# A nanobody against a Mor transcription activator domain protein

The starting design was a 116-residue nanobody set against a mostly helical surface of a Mor transcription activator domain-containing protein from Bacteroidales. Every structure and binding effect described here was computed, not measured.

Target sequence: MKVHEILAFNKELLEKLYSAGLNTSDFLHVDLYNEYARLKRDGLKKAYIVSFLSDQYSMSERKVYQVISKMERSV

Starting nanobody: EVQLVESGGGQVETGGSLRLSCQASGSIYRIRFMAWFRQRPGKEREFVATITTASGRTTYGSSVKGRFTISRDNAKSTVYLQMNSLKPEDTAVYYCYADQEYGSSWGQGTQVTVSS

This is the structural model for those sequences.
């Protein structure tokens, strides 16, 4: 499949992501968010969960907070 | 699967000390951190303390910080909760918790009763 074909086939979706300020690479953070949600449901403190996920995903804590905030946005 | 067995609960006077133990068995190499929670009478379960298996990093609930210490013995796959300066408000069932990539495991709990 050529680049112009995959972009054309998905144009409407890509326009919605673009207007919402989302990048396609944001899908890479869904697993991190699902772990956050599970640990929060189990009763762990947000600060601890962020520190733990920072180590597990080799990300700064600032980045982990940003990911969580972005995943919780309504579009 | 991971099984967790708590021990060391009991009755103690205000100001006393108690040490809880939690021994993990089964797929223990998949455990990423262990924790203690407690459920006080008529209250929801609340976080007490946690320790990571890799770095040994610890975090405490505000009501127990400075009085309780979580520690781990890697050779025995056992986590401890040293509880000092106990208060009647610490009366609860204490639960051991283990996190692993595919979910979590809970112990059956051990009762701690702090009398006046």
């Amino acid at each position: 499949m050529k680049v112009h074909e995959i972009l054309a086939f998905n144009k409407e979706l890509l326009e919605k992501l673009y207007s919402a300020g989302l990048n396609t690479s944001d899908f890479l953070h869904v697993d991190l968010y699902n772990e956050y949600a599970r640990l929060k449901r189990d009763g762990l403190k947000k600060a601890y969960i962020v520190s733990f996920l920072s180590d597990q995903y080799s990300m700064s804590e600032r980045k982990v907070y940003q990911v969580i905030s972005k995943m919780e946005r309504s579009v | 699967e991971v099984q967790l067995v708590e021990s060391g609960g009991g009755q103690v006077e205000t100001g006393g000390s108690l040490r809880l133990s939690c021994q993990a068995s089964g797929s223990i190499y998949r455990i990423r951190f262990m924790a203690w929670f407690r459920q006080r009478p008529g209250k929801e379960r609340e976080f007490v303390a946690t320790i990571t298996t890799a770095s040994g990093r610890t975090t405490y609930g505000s009501s127990v910080k400075g009085r309780f210490t979580i520690s781990r013995d890697n050779a025995k796959s056992t986590v401890y909760l040293q509880m000092n300066s106990l208060k009647p408000e610490d009366t609860a069932v204490y639960y051991c918790y283990a996190d692993q990539e595919y979910g979590s495991s809970w112990g059956q709990g051990t009762q701690v009763t702090v009398s006046s």

Numbering runs sequentially along each chain, without an antibody scheme. Target residues are labelled as such, and all others are the nanobody's.

Phe33 in CDR1 sat on a hydrophobic patch formed by target Leu39, Leu44, Tyr48 and Phe52. Framework residues Phe37 and Phe47 covered the target loop around Leu44, CDR2 lay along target Tyr48, and CDR3 reached target Arg38 and Asp42. Each mutant was built on, and compared with, the best design so far, called the reference.

## The three binding loops

The first mutant was R32E/F33L/T52G. Arg32 had formed a salt bridge with target Glu35 and leaned on target Phe52, Phe33 had covered the patch, and Thr52 in CDR2 had grazed target Tyr48. The predicted binding verdict was strongly unfavorable. No reliable pose emerged, and the blame could not be divided among the mutations.

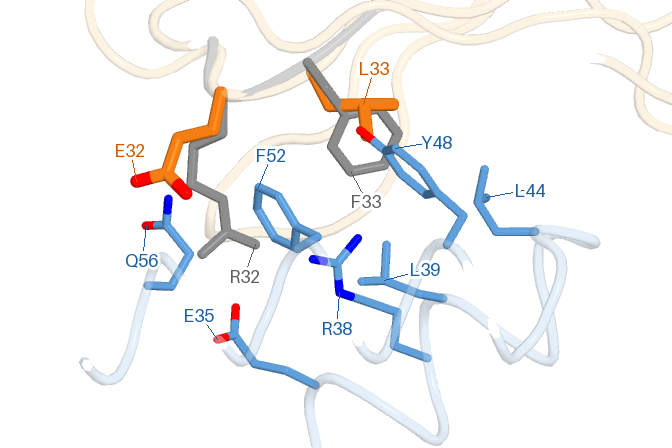
F33L and R32E, overlaid on the earlier pose, with old side chains gray, new ones orange and target residues, including Glu35 and Phe52, blue. Here and below, any dashes link polar atoms that lie close in one sampled model; only those that persist from model to model count as bonds in the text.

Next came T59D/E101H/G103Q. Thr59 in CDR2 had rested on target Tyr48, while Glu101 and Gly103 in CDR3 had only brushed target Glu35 and Arg38, respectively. This variant was predicted to be an improved binder and became the reference. Asp59 added a salt bridge to target Lys45, and Ser104 and the Gln103 backbone gained hydrogen bonds to target Arg38. His101 stayed peripheral. Either polar gain could have helped.

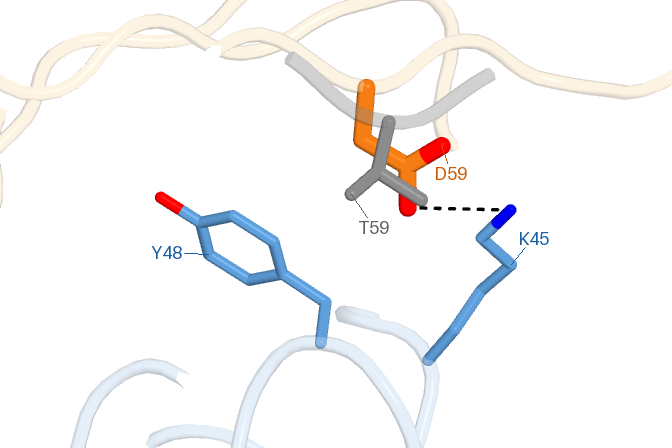
T59D with target Lys45 and Tyr48.

R57K changed a CDR2 arginine that, in this reference, lay against target Tyr48 and hydrogen-bonded to target Ser51. Per the model, it probably left recognition intact, and the reference stayed. Lys57 kept the hydrogen bond but lost the packing, suggesting that arginine's particular shape mattered little.

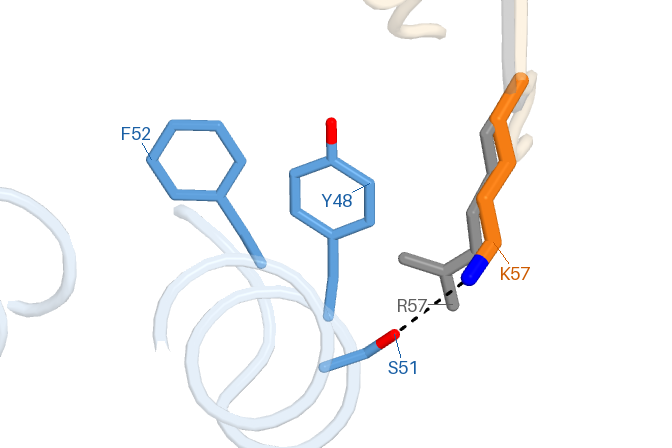
R57K with target Tyr48, Ser51 and Phe52.

F33L/R57Y/D99G altered the ring on the patch, the same CDR2 arginine, and Asp99 in CDR3, which had paired with target Arg38. Here the computed verdict was heavily unfavorable. The model could not place the nanobody with confidence, perhaps because hydrophobic cover and a salt bridge were reduced together.

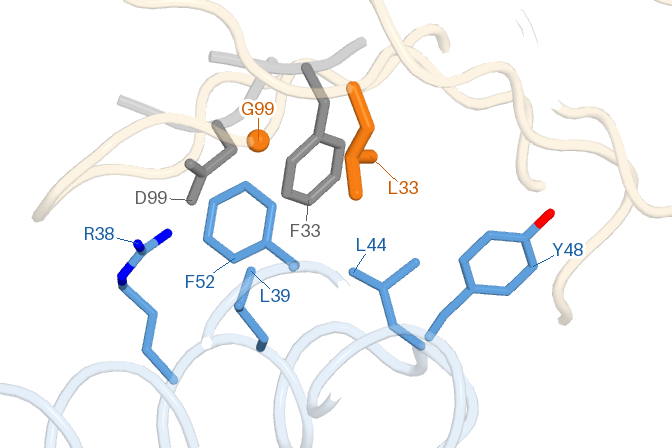
F33L and D99G with target Arg38, Leu39 and Phe52.

R32E alone reversed the charge that had paired with target Glu35 and sat near target Arg38. The prediction was an impaired binder. Glu32 still touched target Phe52 and found a hydrogen bond to target Gln56, but it now faced the like charge of target Glu35. Trading attraction for repulsion probably outweighed the new bond.

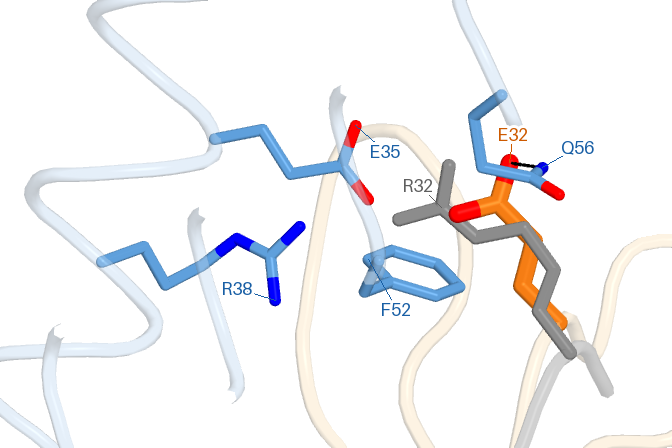
R32E with target Glu35, Arg38, Phe52 and Gln56.

## Around target Arg38 and Asp42

In T52P/Y97G/S104D, Thr52 had been a marginal contact. Tyr97 in CDR3 had hydrogen-bonded to target Asp42 and packed against target Leu44, and Ser104 had bonded to both target Arg38 and Asp42. Per the model, recognition was probably badly impaired, with no dependable pose. Removing the ring and putting an acid beside target Asp42 were both plausible causes.

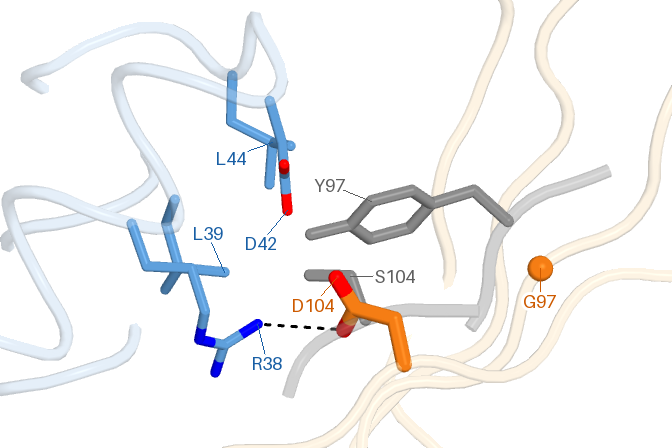
Y97G and S104D with target Arg38, Asp42 and Leu44.

F33Y/D99S/Q100M changed the patch residue, the acid paired with target Arg38, and Gln100, whose backbone had bonded to that same arginine. The predicted verdict was sharply unfavorable. No convincing complex formed. An added hydroxyl may have suited the hydrophobic patch poorly, though it was never tested alone.

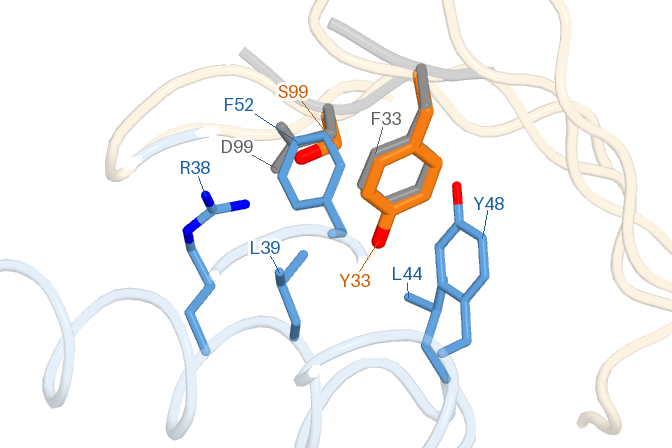
F33Y and D99S, overlaid on the earlier pose, with target Arg38, Leu39 and Tyr48.

S104R replaced only the serine that had linked target Arg38 and Asp42. This entry was modelled as a greatly impaired binder, lacking a trustworthy pose. Arginine might have paired with target Asp42, but it was probably too large for this spot and too close to the positive charge of target Arg38.

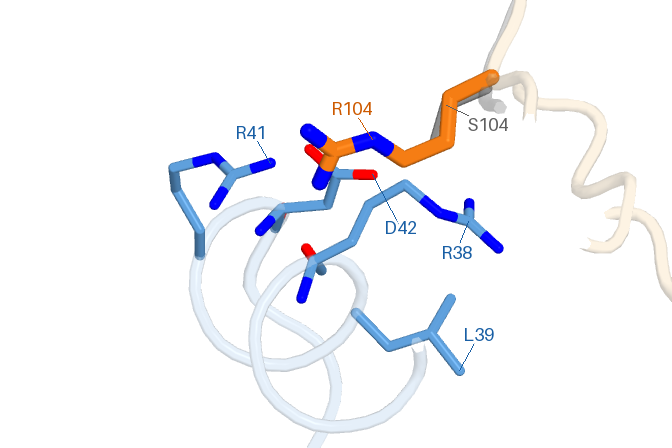
S104R, overlaid on the earlier pose, with target Arg38, Arg41 and Asp42.

## The CDR2 and CDR3 flanks

R57F returned to the arginine that had touched target Tyr48 and Ser51. Per the model, it probably enhanced recognition, and it became the reference. Phe57 gave up the hydrogen bond and packed on target Tyr48. Since lysine had changed little, the likely lesson was that an aromatic neighbor suited this tyrosine better than a flexible, charged one.

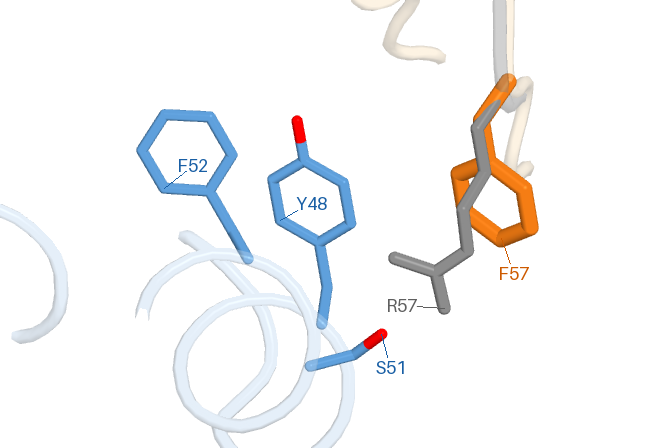
R57F with target Tyr48, Ser51 and Phe52.

D99S removed the acid that had paired with target Arg38 while lying near target Glu35. Its computed binding verdict was unfavorable. Ser99 hydrogen-bonded to target Arg38, and Phe47 lost contact with target Lys45. In this setting, the salt bridge was apparently worth more than relief from the nearby like charge.

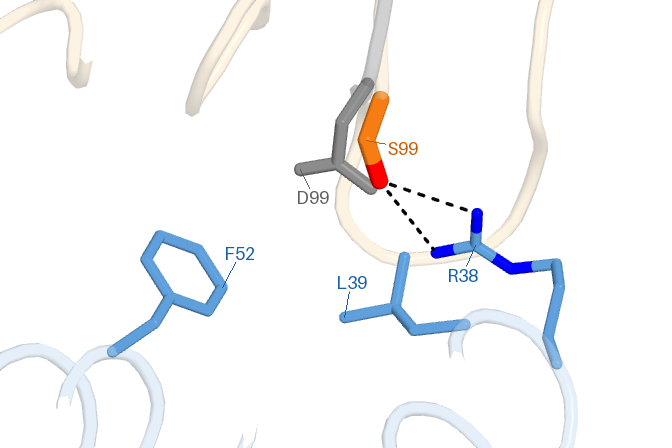
D99S with target Arg38, Leu39 and Phe52.

D59N/D99E/S104F changed the acids paired with target Lys45 and Arg38, along with the serine bonded to target Arg38 and Asp42. The variant was predicted to be a far poorer binder. Its placement was uncertain. Crowding at position 104 would fit the arginine result, but the other mutations may have contributed.

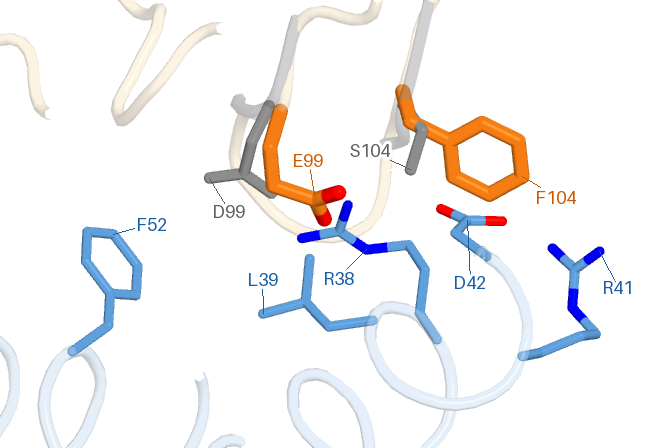
D99E and S104F, overlaid on the earlier pose, with target Arg38, Arg41 and Asp42.

## Target Lys45 and the hydrophobic patch

D59N by itself neutralized the partner of target Lys45 while preserving its shape. Per the model, this probably impaired recognition. Asn59 rested on target Tyr48 with no salt bridge. Thr50 and Phe57 lost a hydrogen bond and packing, respectively, with that tyrosine, and the Tyr60 backbone let go of target Lys45. The charge seemed to hold the whole stretch in place.

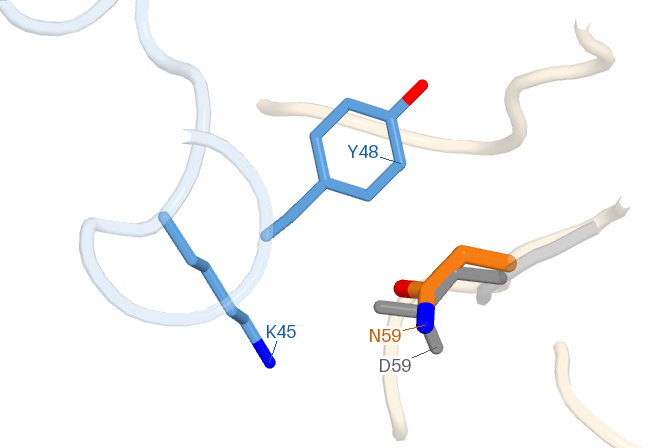
D59N with target Lys45 and Tyr48.

R32S/F33I/D59G changed the partners of target Glu35, the patch and target Lys45. The predicted verdict was very unfavorable, and no pose was credible. Removing charges on opposite sides of the patch could have explained this, whatever isoleucine did.

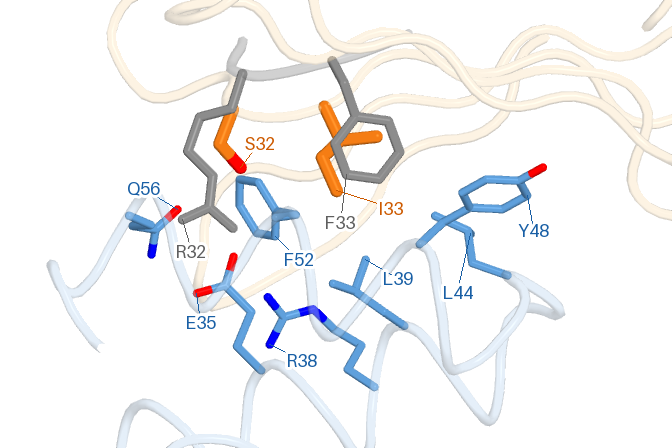
F33I and R32S with target Glu35, Leu39 and Phe52.

R32H/F33L/S104D again altered the partners of target Glu35 and the patch, this time with the serine bridging target Arg38 and Asp42. It was computed to be a much weaker binder, without a settled pose. Histidine is shorter than arginine and mostly neutral, so it may have been a poor substitute, though no cause was isolated.

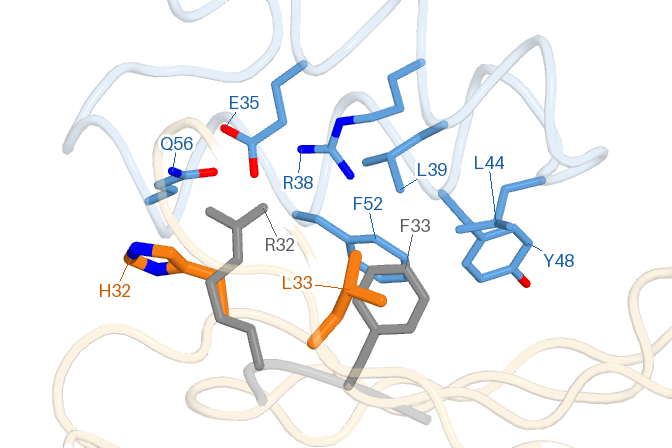
F33L and R32H with target Glu35, Leu44 and Phe52.

R32K/F33Y/D59T revisited the residues facing target Glu35, the patch and target Lys45. Per the model, recognition probably suffered severely. No clear docking resulted, although lysine kept the positive charge. The added hydroxyl at position 33 and the missing acid at 59 were both suspects.

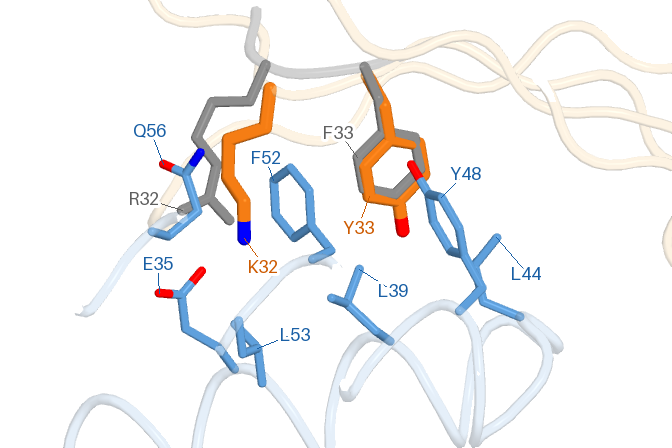
F33Y and R32K, overlaid on the earlier pose, with target Glu35, Tyr48 and Phe52.

D59L put a hydrocarbon in place of the acid paired with target Lys45. The modelled verdict was strongly unfavorable, with no reliable pose. Asparagine had also lacked the charge yet cost less, so leucine's nonpolar bulk beside the lysine probably added a penalty.

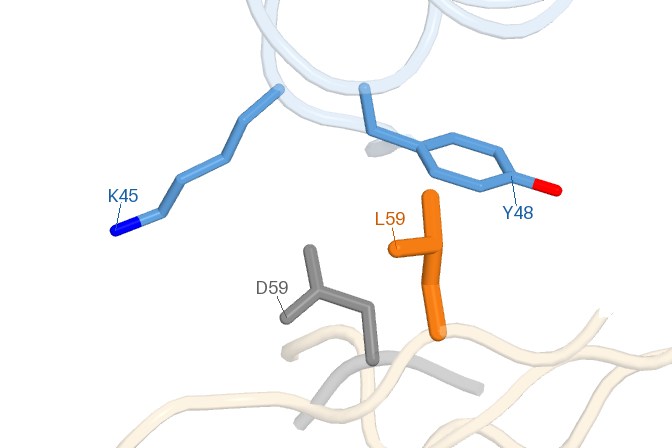
D59L with target Lys45 and Tyr48.

Y29D/F33I/D99S changed a CDR1 tyrosine with no steady target contact, the ring on the patch, and the acid paired with target Arg38. The prediction was an improved binder, which became the reference. Asp29 made no lasting contact. Ile33 covered target Leu39, Leu44 and Phe52 but left target Tyr48, which gained backbone hydrogen bonds with Thr52 and Phe57. Ser99 hydrogen-bonded to target Arg38. Arg32 moved away from that arginine and touched target Gln56, while Tyr97 lost contact with target Leu44.

The smaller isoleucine may have let CDR2 settle against target Tyr48. Yet D99S alone had been predicted to hurt, and neither partner was tested singly, so the credit belonged to the combination.

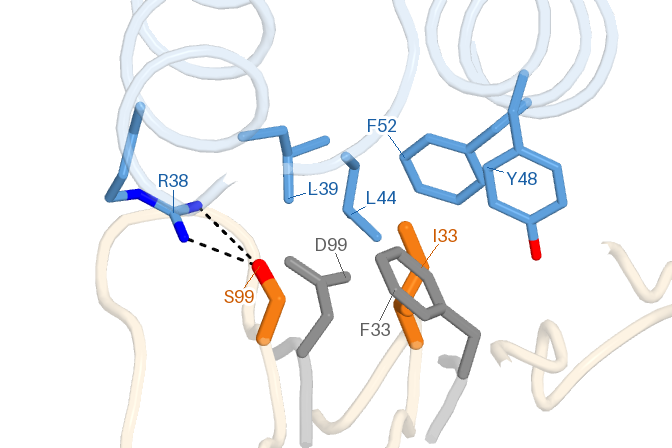
F33I and D99S with target Arg38, Leu39, Leu44, Tyr48 and Phe52.

## The assembled interface

The best design carried T59D/E101H/G103Q, R57F and Y29D/F33I/D99S. It was predicted to bind far better than the start, with moderate confidence in its interface.

Final nanobody: EVQLVESGGGQVETGGSLRLSCQASGSIDRIRIMAWFRQRPGKEREFVATITTASGFTDYGSSVKGRFTISRDNAKSTVYLQMNSLKPEDTAVYYCYASQHYQSSWGQGTQVTVSS

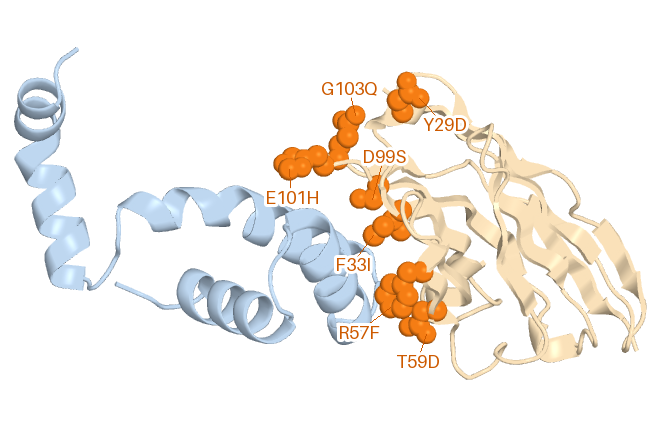
The final complex, with the target pale blue, the nanobody pale orange and side chains that differ from the start as orange spheres.

The predictions favored hydrophobic cover of target Leu39, Leu44 and Phe52, supplied by Ile33 with framework help from Phe37 and Phe47 at the loop. Around it they favored matched charges, with Arg32 facing target Glu35 and Asp59 facing target Lys45, and an aromatic residue at 57 against target Tyr48.

Target Arg38 and Asp42 were best served by CDR3 hydrogen bonds from the backbone, Tyr97 and a small Ser104. Position 99 needed a partner for target Arg38, with serine favored over aspartate only alongside Y29D/F33I. The predictions argued against an acid at 32, a neutral or greasy residue at 59 and bulk at 104. Leucine and tyrosine at 33 appeared only in poorly scoring combinations, so the case against them remained tentative.